# Side-chain swaps in a nanobody against TusB

The target is the sulfurtransferase complex subunit TusB from Hahella: MVLHIFNKGIRHRELLKTCAELIGPDDSLLLIEDGVIWAKEHRENALIQGLLDAGVKVYALKEDLMARGIAAADAIAIADYAQFVELTERHPRSVSWF

The starting nanobody, numbered sequentially along its chain, is: QVKLQESGGGLVQPGESLTLSCAVSVRFRNPYIMGWYRQAPGKQREMVASITRAGVTDYLDSVKGRFTVSRDNTKNTVKLQMNSLKPEDTAIYYCNALLISEGSAQFYWGQGTQVTVSS

In silico complex, binder last:
Amino acid sequence: MVLHIFNKGIRHRELLKTCAELIGPDDSLLLIEDGVIWAKEHRENALIQGLLDAGVKVYALKEDLMARGIAAADAIAIADYAQFVELTERHPRSVSWF
Amino acid sequence: QVKLQESGGGLVQPGESLTLSCAVSVRFRNPYIMGWYRQAPGKQREMVASITRAGVTDYLDSVKGRFTVSRDNTKNTVKLQMNSLKPEDTAIYYCNALLISEGSAQFYWGQGTQVTVSS
């Protein structure tokens, strides 16, 4: 189980694609900073939808969503700072996509 | 090494106020998020308040309106102003900080400071 942390916005779609290709079925994705833009509902957000369809847990940090005025799609779990800490404690490893 | 040191705990009466402070020393200047946790005897640790580098705050519901978190990015300190204290606020309070660096996101914890509100 790996926690993948992704902080890049819309101009880094290829990095998110690489991240999505390497995520295993028991892994989780956490979107932080500008990466929370990927939590928005969007008809052509195939990368995030593909992860959700594969059963990957996708989280977005509440504080970063609030800072940017972004409403996360219903399928995205909203994690506050306490839940971010819990995610890092629950996953033996984390990988940062910065 | 990253070190966090809390101060400001103590014994108070119900309705009184305390200010907790945490200094983050050494190698890093601006933690991404800083926060306060507490743990009472026999209870699980709970997040009390958090504040991002940009000043976005969040609070445990039971402390909203009574507690205020703030940070000074010049000094890398985080403070928790605790007003209208109740016996239920009695706990060890821990400062923590999230550092994000190239390839890493790491949490650091302080030693804790006791807050006791007499019943």

All structures and outcomes here are computed predictions, not laboratory measurements.

## Serine in place of Glu102, threonine in place of Ser104, isoleucine in place of Phe107

In the binder's CDR3, Glu102 has no stable contact, Ser104 grazes the target's Ser96 and Phe98, and Phe107 rests on its Tyr81, Phe84, Val85 and Thr88. What do these swaps do?

Predicted affinity rises, making this variant the current lead. Ile107 keeps only target Phe84 and Val85, while the other positions behave as before. The contacts do not explain the gain.

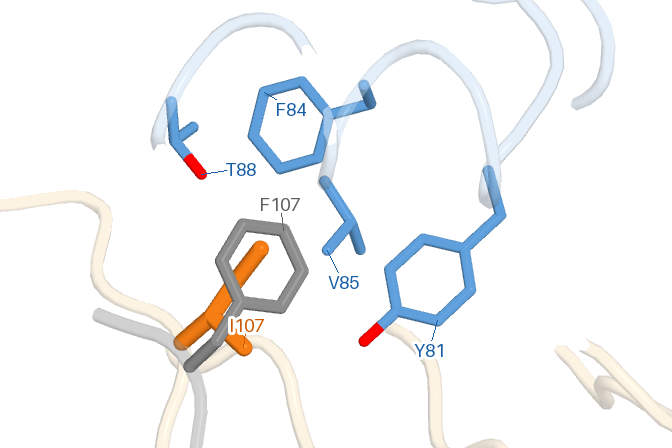
Isoleucine in place of Phe107 near Tyr81, Phe84, Val85 and Thr88, with the old side chain gray, the new orange and the target blue. These views use one predicted model apiece and draw its polar contacts as dashes; only those that persist from model to model count as bonds in the text.

## Aspartate in place of Gly103

Gly103, in CDR3, only brushes the target's Ser96 and Phe98. Does an acidic side chain matter here?

Computed binding goes up, and the swap is kept. Asp103 remains peripheral, but binder Ile107 now reaches target Tyr81, and binder Asp58 no longer sits close to target Glu63. The benefit may be indirect.

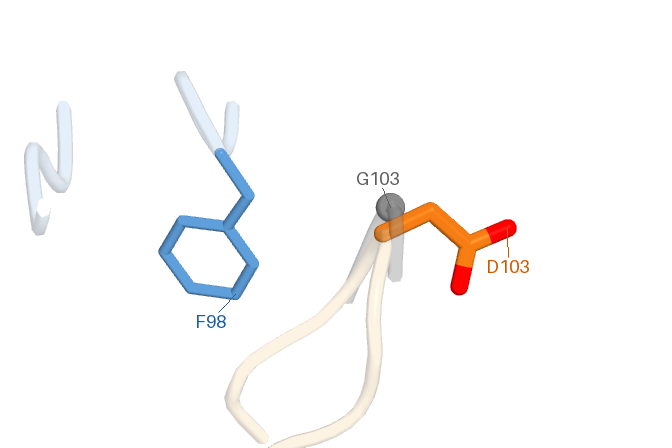
Aspartate in place of Gly103, beside target Phe98.

## Arginine in place of Asn30

Asn30, in CDR1, has no lasting contact with the target. What does a long, positive side chain do?

Predicted affinity holds steady, so the current lead stands. Arg30 finds no partner either.

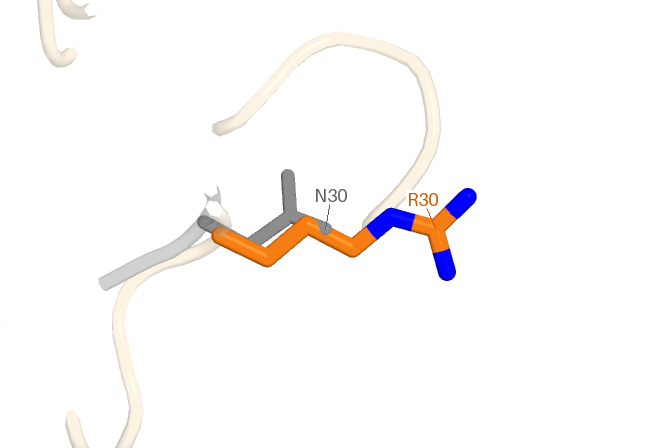
Arginine in place of Asn30, with no target residue close enough to show.

## Leucine in place of Met34, alanine in place of Leu98, leucine in place of Ala105

CDR1's Met34 grazes target Tyr81. In CDR3, Leu98 lies against target Tyr81 and Phe84, with a backbone hydrogen bond to Tyr81. Ala105 touches target Ile5 and Phe98, with a backbone bond to Ser96. How does redistributing bulk play out?

It is expected to enhance affinity, and all three swaps carry forward. Leu34 makes no contact, Ala98 retains only Tyr81 packing, and Leu105 meets target Phe84 and Phe98. Among other shifts, binder Arg53 pairs with target Glu33. Leu105 may take over covering Phe84, though no swap is tested alone.

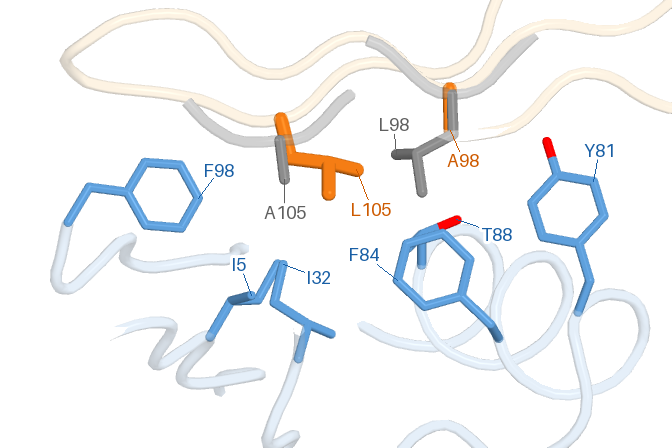
Leucine in place of Ala105 and alanine in place of Leu98, near target Tyr81, Phe84 and Phe98.

## Aspartate in place of Arg53, serine in place of Asp58

Both CDR2 residues form salt bridges, Arg53 with target Glu33 and Asp58 with target Lys62, although Asp58 also lies near the target's acidic Asp80. What follows from changing these charges?

Predicted affinity rises, and this becomes the current lead. Ser58 hydrogen-bonds to target Glu63. Asp53 sits near the like-charged Glu33, but binder Arg29 now bridges to that glutamate. Removing an acid from position 58's acidic surroundings plausibly outweighs the costs.

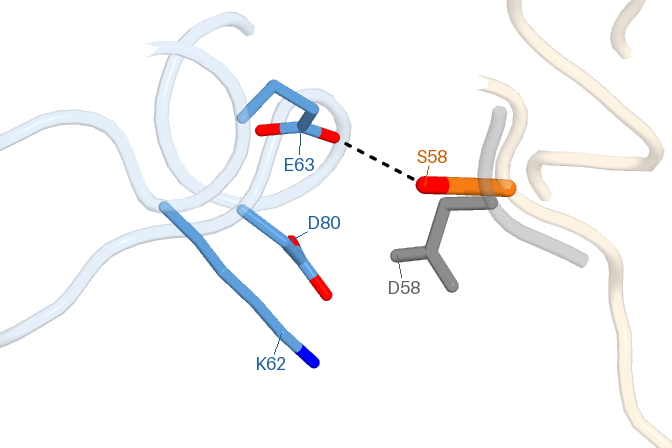
Serine in place of Asp58, near target Lys62, Glu63 and Asp80.

## Arginine in place of Asn30, leucine in place of Ala54

Binder Asn30 still has no partner, and Ala54 in CDR2 just reaches target Ala67. How does this pair fare?

Computed binding goes up, and both swaps stay. Leu54 settles against Ala67, Arg30 takes over the Glu33 salt bridge from Arg29, and Leu105 gains a backbone bond to target Ser96. Added hydrophobic contact may help, but arginine's earlier neutral result came in a different background, so the credit is uncertain.

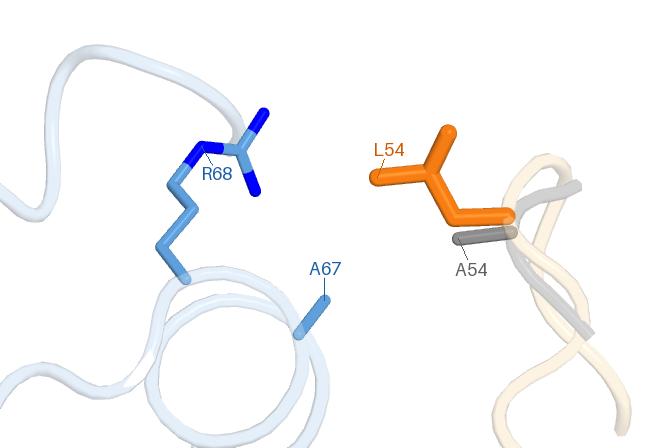
Leucine in place of Ala54, near target Ala67 and Arg68.

## Phenylalanine in place of Ser50, lysine in place of Val56, tyrosine in place of Ala98

The binder's Ser50 and Ala98 both touch target Tyr81, while Val56 lies on target Glu63 and Ala67. What do larger residues do here?

Predicted affinity falls sharply, and the variant is dropped. No reliable binding pose emerges. Two added rings may crowd Tyr81, though the lysine could also contribute.

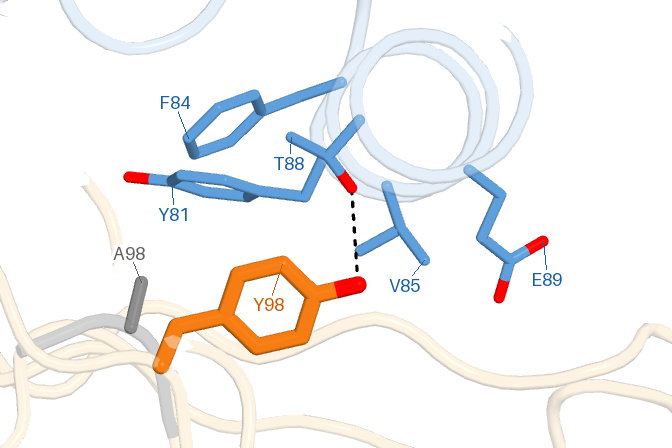
Tyrosine in place of Ala98, with target Tyr81, Phe84 and Val85.

## Serine in place of Thr104

Binder Thr104 skims target Ser96 and Phe98. Does its methyl group count?

Computed binding is essentially unchanged, and threonine stays. Serine touches just as lightly, suggesting this swap contributed little to the first variant's gain.

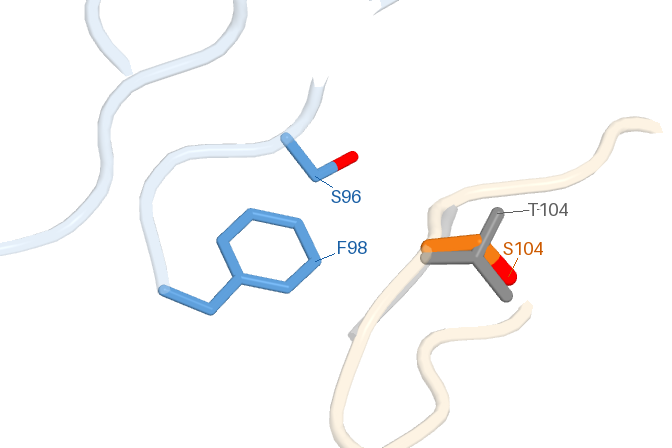
Serine in place of Thr104, near target Ser96 and Phe98.

## Glycine in place of Phe28, methionine in place of Leu34

Neither CDR1 residue holds a steady contact with the target. Does changing them register?

Predicted affinity stays level, and neither swap is kept. Both positions remain outside the interface. Binder Ile107 slips off target Phe84 at no evident cost.

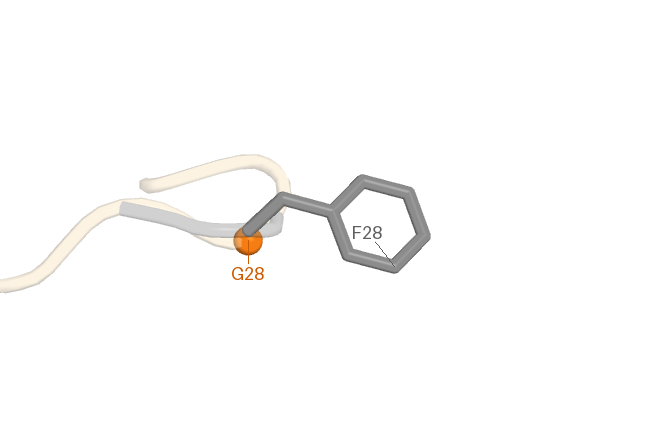
Glycine in place of Phe28, with no target residue near enough to draw.

## Valine in place of Ile33, phenylalanine in place of Val56

Binder Ile33 rests on target Tyr81, and Val56 on target Glu63 and Ala67. What comes of shrinking one and enlarging the other?

The pair is expected to reduce affinity and is set aside. Val33 still touches Tyr81, while Phe56 keeps Glu63 and trades Ala67 for target Met66. Either thinner cover of Tyr81 or an awkward ring could be responsible.

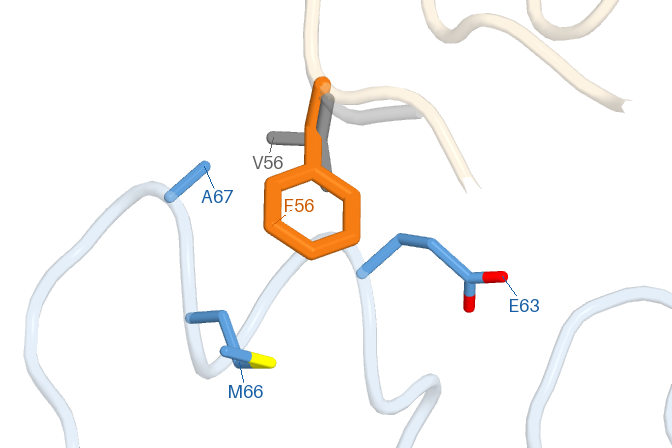
Phenylalanine in place of Val56, near target Glu63, Met66 and Ala67.

## Phenylalanine in place of Leu105

Binder Leu105 packs against target Phe84 and Phe98, its backbone bonded to Ser96. How does an aromatic ring compare?

Computed binding goes down, so leucine stays. Phe105 keeps those contacts and adds target Ile5 and Thr88, while binder Ile107 loses Phe84. More contact need not mean a better fit, and the rigid ring may suit this site less well.

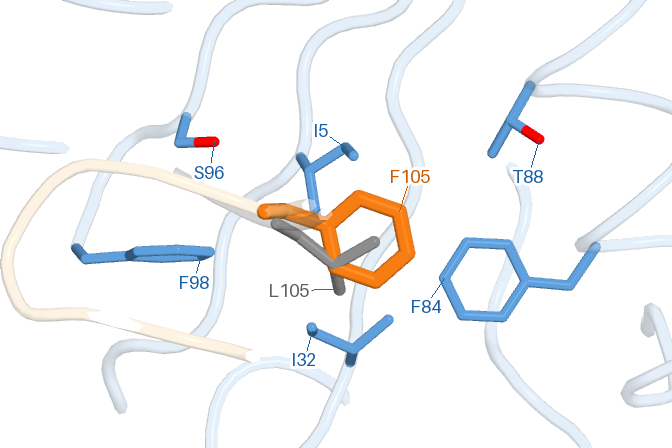
Phenylalanine in place of Leu105, among target Ile5, Phe84, Thr88 and Phe98.

## Lysine in place of Ser101, valine in place of Leu105

In CDR3, Ser101 grazes target Phe98, while Leu105 engages target Phe84, Phe98 and Ser96. What happens with a new charge and a shorter branch?

Predicted affinity falls steeply, and the current lead is retained. The binder shifts: Lys101 takes the backbone bond to Ser96, Val105 moves to target Thr88 and Ser94, and binder Tyr32 loses target Ile32, Glu33 and Asp64. Valine may anchor the loop poorly, or lysine may favor the altered pose.

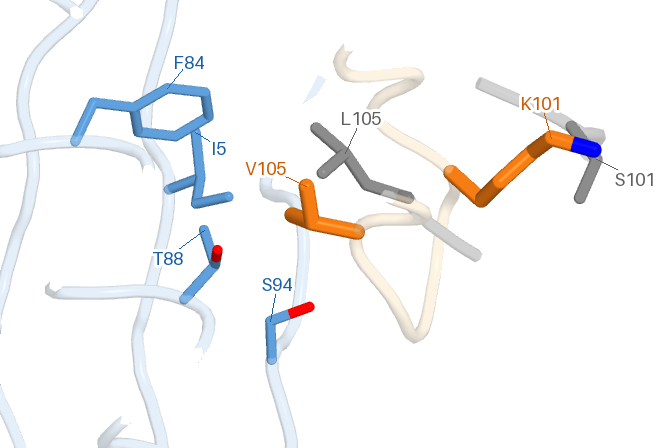
Valine in place of Leu105 and lysine in place of Ser101, superimposed near target Phe84, Thr88 and Ser94.

## Serine in place of Tyr32, isoleucine in place of Ser102, aspartate in place of Leu105

CDR1's Tyr32 lies against target Ile32, Glu33 and Asp64, hydrogen-bonding to the last. Binder Ser102 brushes target Phe98, and Leu105 covers Phe84 and Phe98. What is the combined effect?

Computed binding goes down drastically, and the variant is discarded. It yields no trustworthy pose. Losing the tyrosine and putting a charge against aromatic rings are both plausible causes.

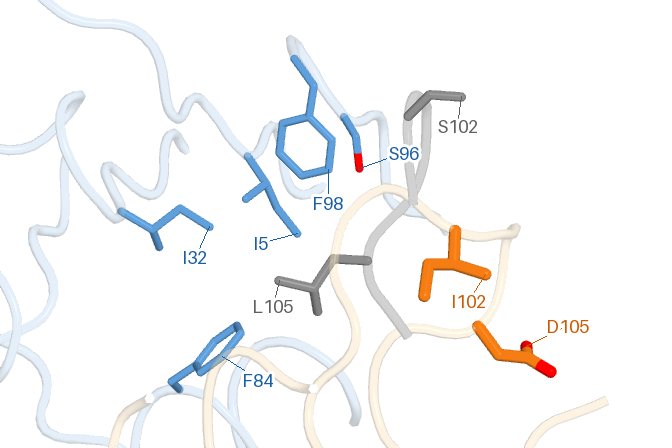
Aspartate in place of Leu105 and isoleucine in place of Ser102, overlaid near target Phe84, Ser96 and Phe98.

## Glycine in place of Ser58, aspartate in place of Ser101

Binder Ser58 hydrogen-bonds to target Glu63, and Ser101 lightly touches target Phe98. How much do these serines matter?

Predicted affinity barely moves, and the current lead stands. Gly58 loses the bond, while Asp101 remains marginal. The bond seems dispensable, consistent with the earlier gain owing more to removing Asp58.

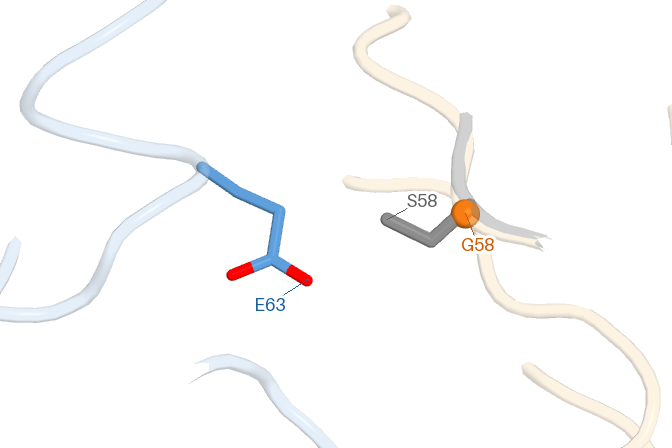
Glycine in place of Ser58, beside target Glu63.

## Glycine in place of Ser58, tryptophan in place of Leu105

Binder Ser58 bonds to target Glu63, and Leu105 sits against target Phe84 and Phe98. How does glycine fare alongside tryptophan?

This variant is expected to reduce affinity and is not kept. Gly58 again makes no contact. Trp105 touches target Ile5, Thr88, Ser94 and Phe98 and bonds to Ser96, but loses Phe84. Since Gly58 was tolerated before, the bulky ring is the likelier cause.

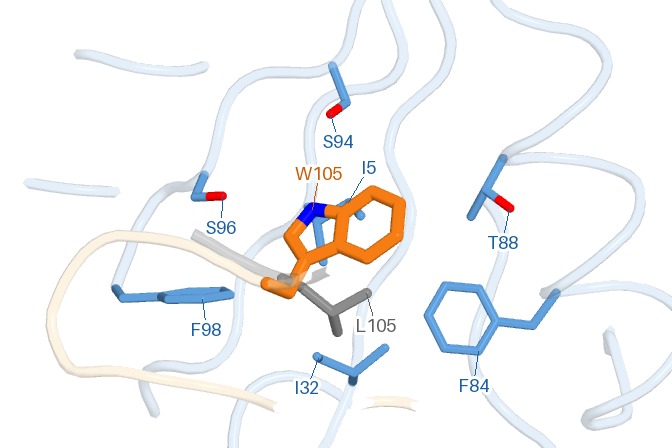
Tryptophan in place of Leu105, near target Ile5, Phe84, Thr88 and Phe98.

## Arginine in place of Ile107

Ile107, in CDR3, rests on target Phe84. What does a positive charge do here?

Predicted affinity falls heavily, so isoleucine stays. No dependable pose is found. Burying a charge near target Phe84 and Val85 is probably costly.

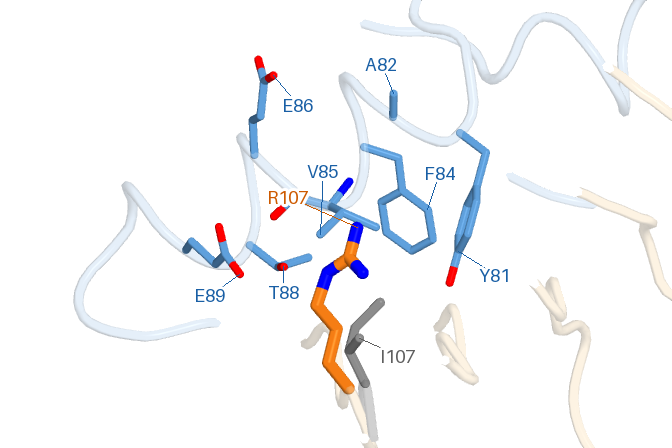
Arginine in place of Ile107, overlaid near target Phe84, Val85 and Glu89.

## What TusB wants from a binder

The best design is the variant that introduced Arg30 and Leu54 together, with a confidently modelled interface and predicted affinity far above the start: QVKLQESGGGLVQPGESLTLSCAVSVRFRRPYILGWYRQAPGKQREMVASITDLGVTSYLDSVKGRFTVSRDNTKNTVKLQMNSLKPEDTAIYYCNAALISSDTLQIYWGQGTQVTVSS

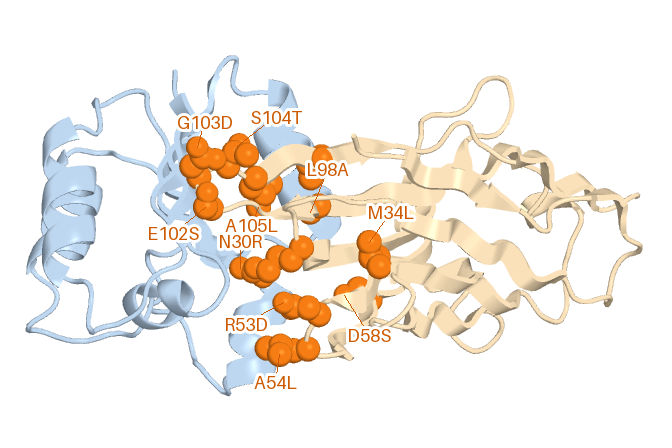
The final complex, with the target pale blue, the binder pale orange and changed side chains as orange spheres.

The predictions favor moderately sized hydrophobic residues over the target's Tyr81, Phe84 and Phe98. Leucine suits binder position 105 and isoleucine position 107, with Ile100 on Phe98 and Ile33, Asn96 and the small Ser50 and Ala98 around Tyr81.

On the target's Glu63 and Ala67, they favor binder Val56 and Leu54, with a small neutral residue at 58. The best design also keeps Tyr32 bonded to target Asp64, and pairs Arg30 and framework Arg45 with target Glu33 and Glu89, respectively.

They disfavor aromatic rings at binder position 105 and arginine at 107. Less certainly, because the swaps came in groups, they argue against valine or aspartate at 105, bulky residues at 50, 56 and 98, and losing Tyr32.